# A minibinder against ygaD

The target is protein ygaD from Glaciecola: MQNLNAKSAGVLARTLGEELLAKDKKVASVESCTGGGVAFAITEVAGSSQWFEKSWVTYSNQAKNEEVGVSVATLATFGAVSSEVVREMAEGGLHKSGADLCVSISGIAGPGGGTASKPVGLVWFAIAVMSRGVDPELVKKIDTLHSKNAANKPSNQIHTRCFSRCFSGDRQQVREQAINLALKELIISLVNM

The starting binder has 63 residues: MYITLIGSIEDEDGETLYKISVIIREGPKDEPAAQFDFETTDEEEYERLYDKLYKIIMDYLNR

The two are predicted to dock like this:
Amino acid sequence: MQNLNAKSAGVLARTLGEELLAKDKKVASVESCTGGGVAFAITEVAGSSQWFEKSWVTYSNQAKNEEVGVSVATLATFGAVSSEVVREMAEGGLHKSGADLCVSISGIAGPGGGTASKPVGLVWFAIAVMSRGVDPELVKKIDTLHSKNAANKPSNQIHTRCFSRCFSGDRQQVREQAINLALKELIISLVNM
Amino acid sequence: MYITLIGSIEDEDGETLYKISVIIREGPKDEPAAQFDFETTDEEEYERLYDKLYKIIMDYLNR
């Protein structure tokens, strides 16, 4: 494994694209505090339309609910910057995009917005991965059906890993570090698929 | 089945607490069917266990 910690977003995005193409996989993203920075880094890579499916910038809680299905109860109970919300963002994005991986990001870039328990610089991430025992086209067809009949669903498994970091620096530095970590961790997830 | 691996870093009264949870759900919004929790103040122990659990989960799912 190359040392991914020292690489720029551009290099990370290019490396991600190479791995996705090699494995015939696609990625999606659901951003909040990063404001589209992950999608921007990805789309600076020529040919990214071959491996980048979709991105959302779900900046408000209402957008998280409406666009990727984060439940209102989860938002009310845990707040937007939480493992629970990023899990639902990533899994919702995975299902709605049909991608093989989906990263979600929600955090407090500052300078305001922190509390003692959720300080400025705290960013939560989730990466949801579909475990393939089924044809992706079949999964999309099942999503268009009313899915109460489990006997007609292929067996599948989703693994989501959630992690947090508390980044130092100003608002721009927090956002840049979060973008880089999201890209790095996508590469790590993909290599382990 | 949904398998979630969570790593969190919490500061409580000047002490850094690292937590790992593995949560298993039948459906995406269901209550957990199983949950395992681990805590440590040792960052290296946290990172090693998180990475090991992640690899175990992925090895299991890829078979």

The binder's first strand pairs with the target strand running through I158, T160 and C162. Target R87, E91 and H95 flank this pairing on one side, while the binder's helix meets target H159, R161 and N192 on the other. All structures and effects on binding here are computed, not measured in a laboratory.

## The paired strand and its flanks

For Y to T at position 2, T to V at 4 and Y to R at 54, predicted binding is much lower. The variant cannot be placed reliably. It gives up rings that lay against target E91 and R161, and puts a positive charge near the latter; any of the mutations could be responsible.

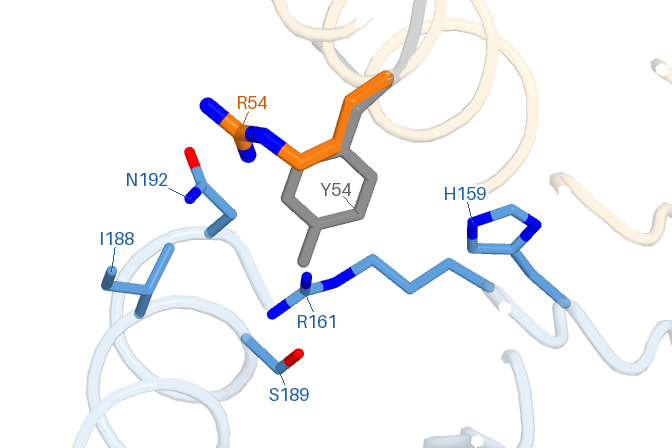
Y to R at 54 near target H159, R161 and N192, overlaid on the earlier pose, with the old side chain gray, the new orange and target residues blue. Here and below, any dashes link polar atoms that lie close in one sampled model; the text goes by what most predictions agree on, which may be fewer bonds.

With Y to F at position 2 and Y to W at 50, the modelled hold loosens and the pose becomes uncertain. F lacks the hydroxyl that bonded to target H95, while W adds bulk where the binder only grazed target R161 to F163.

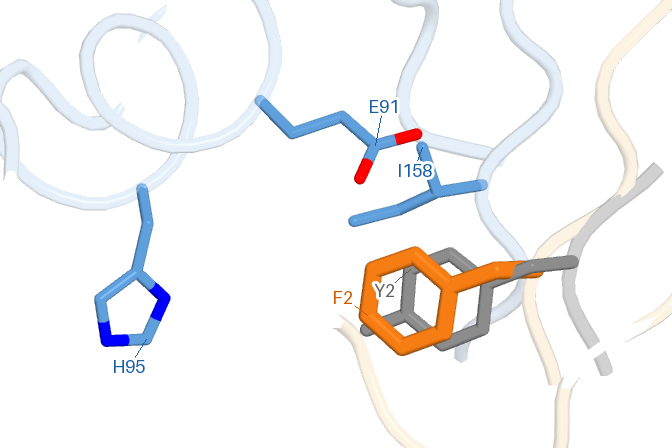
Y to F at 2, with target E91, H95 and I158.

Substituting T to E at position 4 sharply reduces predicted affinity, leaving no dependable pose. Binder T4 rested against target R87 and T160. E could in principle pair with R87, but may be too long here, or repelled by target E91.

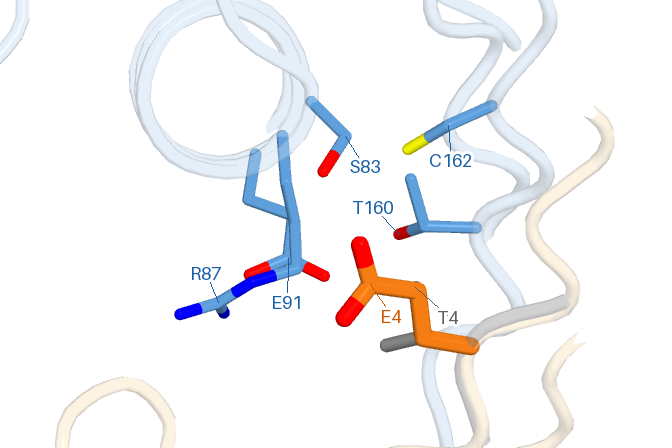
T to E at 4, with target R87, E91 and T160.

In the presence of I to T at position 6 and Y to F at 54, modelled binding appears enhanced, and this variant becomes the incumbent, the best design so far. Both residues keep their target partners, W124 and C162 for position 6 and H159, R161 and N192 for 54. Binder M58 also reaches target V129, but the gain has no clear source.

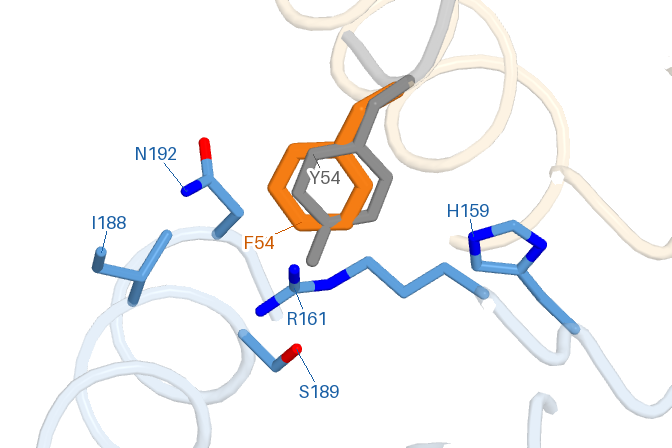
Y to F at 54, with target H159, R161 and N192.

In this binder, R to K at position 25 greatly reduces predicted binding. K keeps the like charge near target R87 but no longer lies against it, and binder P28 and K29 lose hydrogen bonds to target R87 and G69. The flat guanidinium of R may stack on R87 and steady the nearby loop.

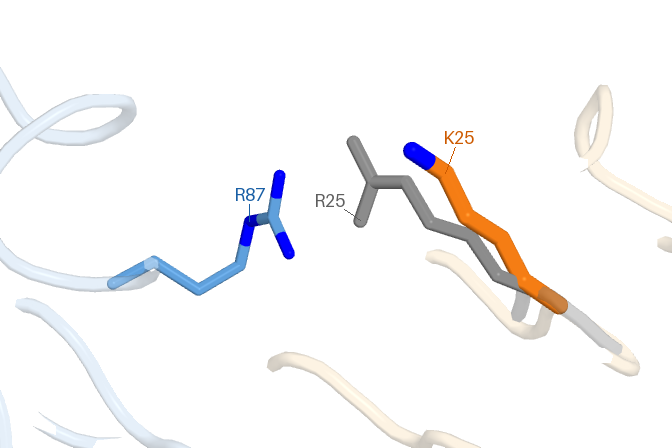
R to K at 25, with target R87.

## The helix, loop and strand contacts

For G to S at position 7, K to Y at 29 and L to F at 61, predicted binding is higher, and all three are kept. Binder positions 7 and 29 retain their contacts. F61 trades target S131 for I158 while staying on Q157 and H159. A ring may cover this strand better, though its contribution is not isolated.

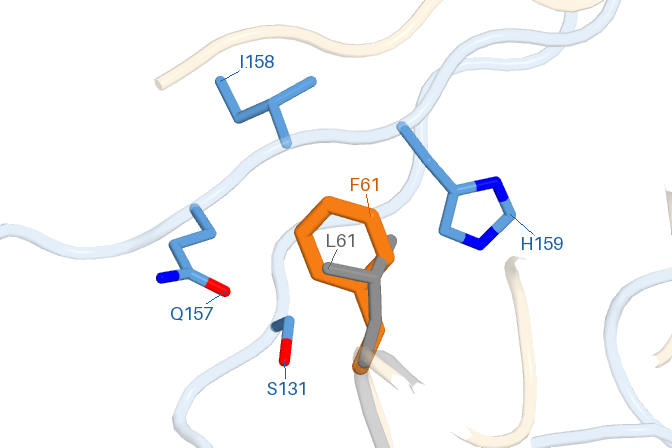
L to F at 61, with target S131 and Q157 to H159.

With I to M at position 3, L to I at 5 and F to Q at 61, the computed hold loosens greatly, and no trustworthy pose emerges. Binder positions 3 and 5 supplied backbone bonds to target I158, T160 and C162. New side-chain shapes could disturb that pairing, and Q removes the ring at 61.

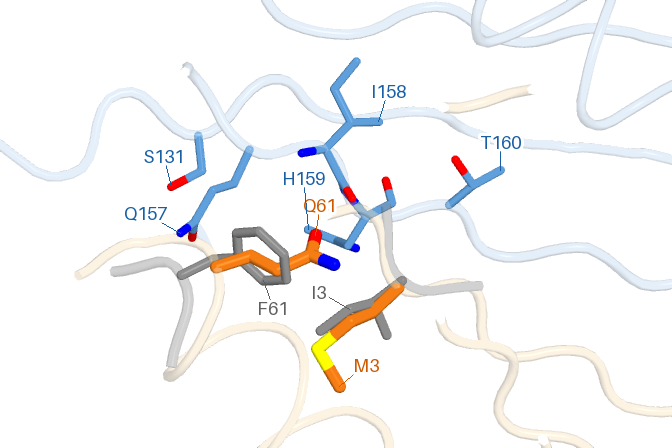
F to Q at 61 and I to M at 3 near target Q157 to T160, overlaid on the earlier pose.

Substituting Y to H at position 2, R to Q at 25 and F to M at 54 strongly reduces predicted affinity. The binder has no settled placement. Its contacts with target H95, R87 and R161 are all put at risk, so the loss cannot be assigned.

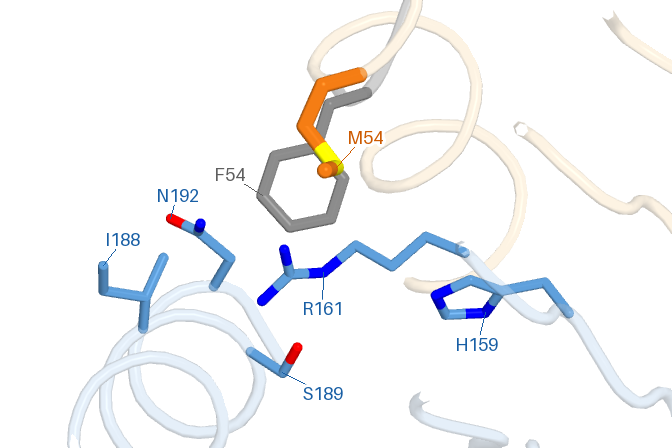
F to M at 54, with target H159, R161 and N192.

In the presence of R to E at position 25, M to H at 58 and Y to T at 60, modelled binding appears greatly diminished, with an unresolved pose. An opposite charge facing target R87 sounds attractive, but it sacrifices the possible stacking. H also replaces a flexible, nonpolar contact with target H159, N192 and M193.

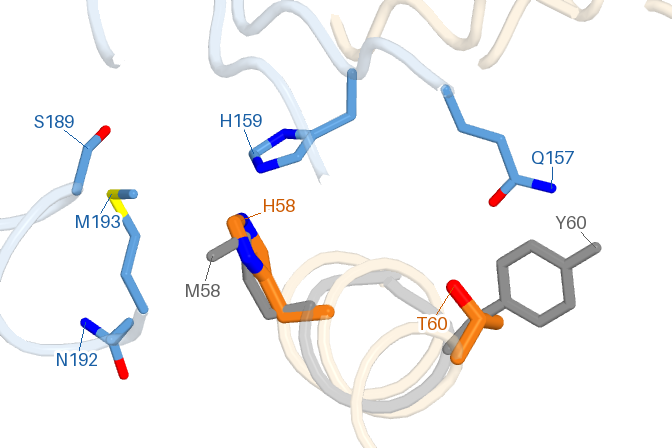
M to H at 58 and Y to T at 60 near target Q157, H159 and M193, overlaid on the earlier pose.

In this binder, F to Y at position 54 boosts predicted binding and is carried forward. The ring still lies against target R161 and N192, with no new bond to explain the gain. This reversal suggests that the earlier improvement owed more to T6 than to F54, although the background has since changed.

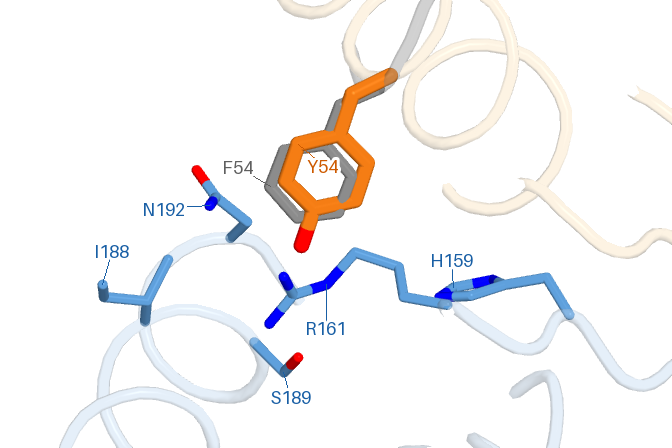
F to Y at 54, with target H159, R161 and N192.

For Y to P at position 2 and Y to K at 29, predicted binding is far lower and the placement unreliable. Earlier designs docked with K29, so suspicion falls on P, which suits strands poorly and cannot replace the ring's contacts with target E91, H95 and I158.

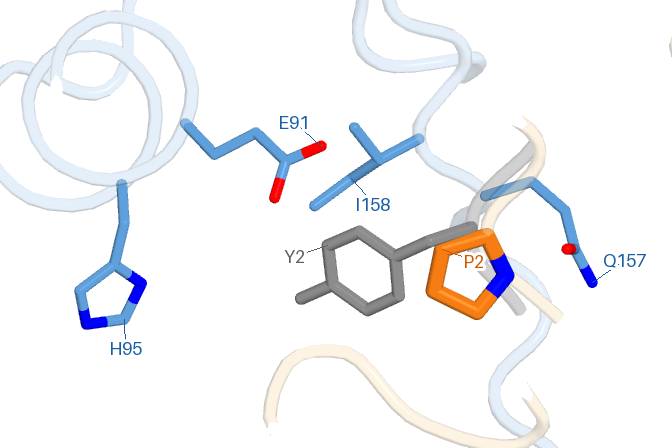
Y to P at 2, with target E91, H95 and I158.

With M to H at position 1, Y to E at 54 and Y to H at 60, the modelled hold loosens markedly. Binder E54 forms a salt bridge with target R161, but positions 54 and 58 lose target N192, and positions 1 and 60 lose target Q157. The charge pair apparently cannot offset the lost packing.

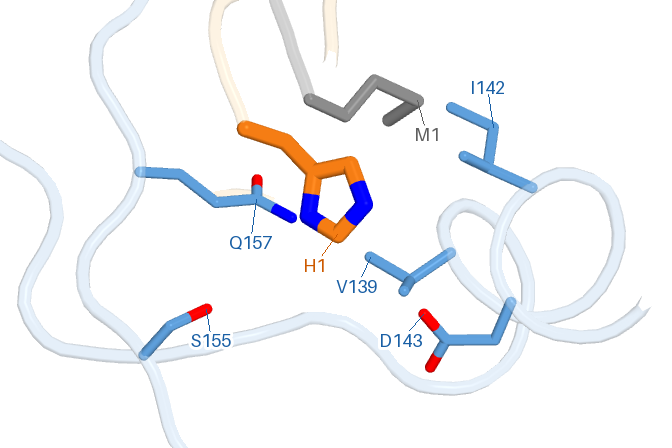
M to H at 1, with target D143, S155 and Q157.

## Around target H159 and Q157

Substituting L to I at position 17, S to Q at 21 and I to T at 57 enhances predicted affinity, giving a new incumbent. Binder T57 hydrogen-bonds to target H159 where I only packed, and binder Y54 bonds to target R161, although binder M58 and N62 lose target N192. T57 is a plausible contributor, but the other two could act through the fold without touching the target.

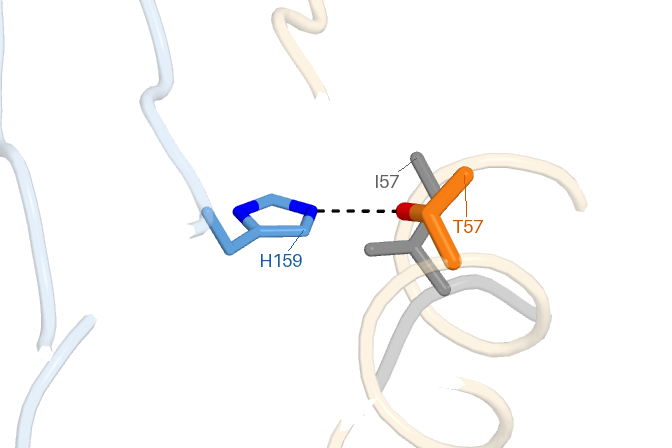
I to T at 57, with target H159.

In the presence of I to A at position 9 and Y to L at 60, modelled binding appears enhanced, and both are retained. Binder A9 stays clear of the target, and L60 only brushes target Q157. Binder F61 gains a backbone bond to Q157, so the benefit may be indirect.

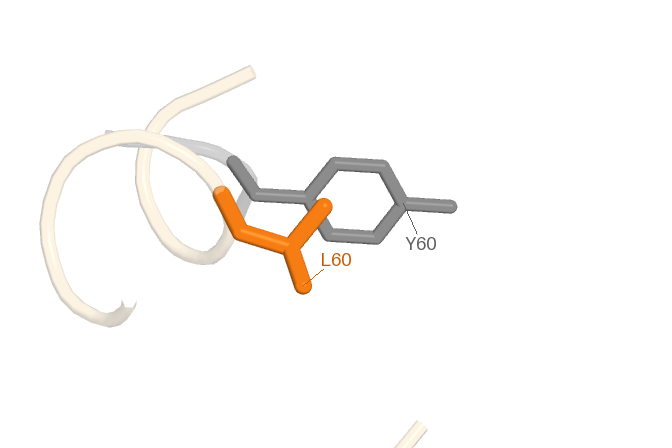
Y to L at 60, with no target residue near enough to draw.

In this binder, F to E at position 61 with R to D at 63 reduces predicted binding. F61 covered target V129 to S131 and Q157 to H159, and binder R63 made a backbone bond to Q157. Neither acidic replacement keeps a lasting contact, the pose moves, and binder Y54 loses its bond to target R161.

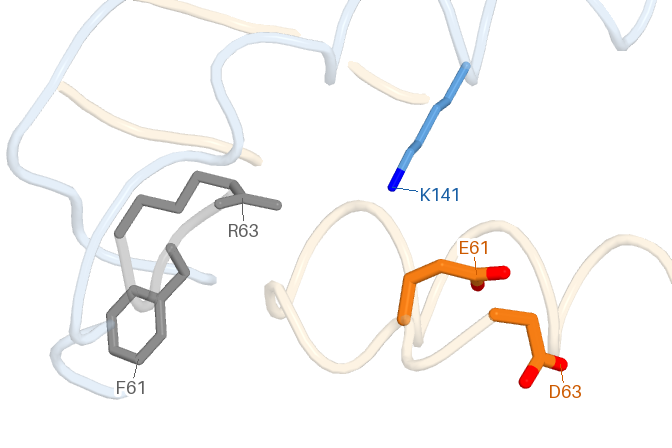
F to E at 61 and R to D at 63 near target K141, with the old binder overlaid on the new pose.

## The whole interface

The best design is the variant that introduced A9 and L60. It has a confidently modelled interface and is predicted to bind far better than the start: MYITLTSSAEDEDGETIYKIQVIIREGPYDEPAAQFDFETTDEEEYERLYDKLYKITMDLFNR

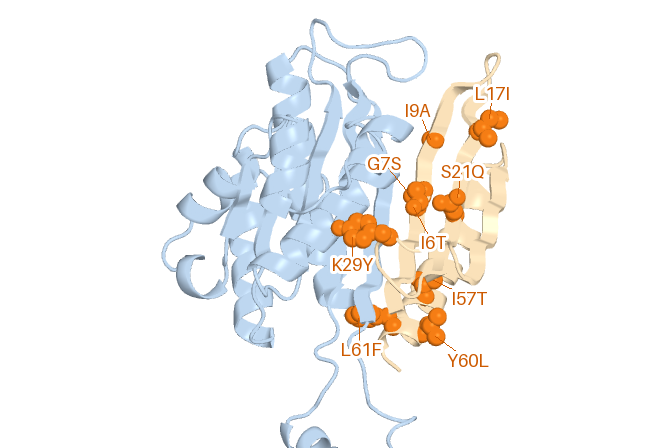
The final complex, with the target pale blue, the binder pale orange and side chains that differ from the start as orange spheres.

The predictions favor a binder whose positions 1, 3, 5 and 7 pair through the backbone with target I158, T160 and C162. On one flank, they favor Y2 against target E91 and H95, and a small, neutral T4 and an R25 against target R87. On the helix, they favor Y54 on target R161, a hydroxyl at 57 for target H159, and an aromatic ring at 61.

Single mutations support the choices at 4, 25 and 54; the others rest on grouped changes. The predictions argue against P in the paired strand, K at 25, and trading packed side chains for acidic ones simply because a target R is nearby.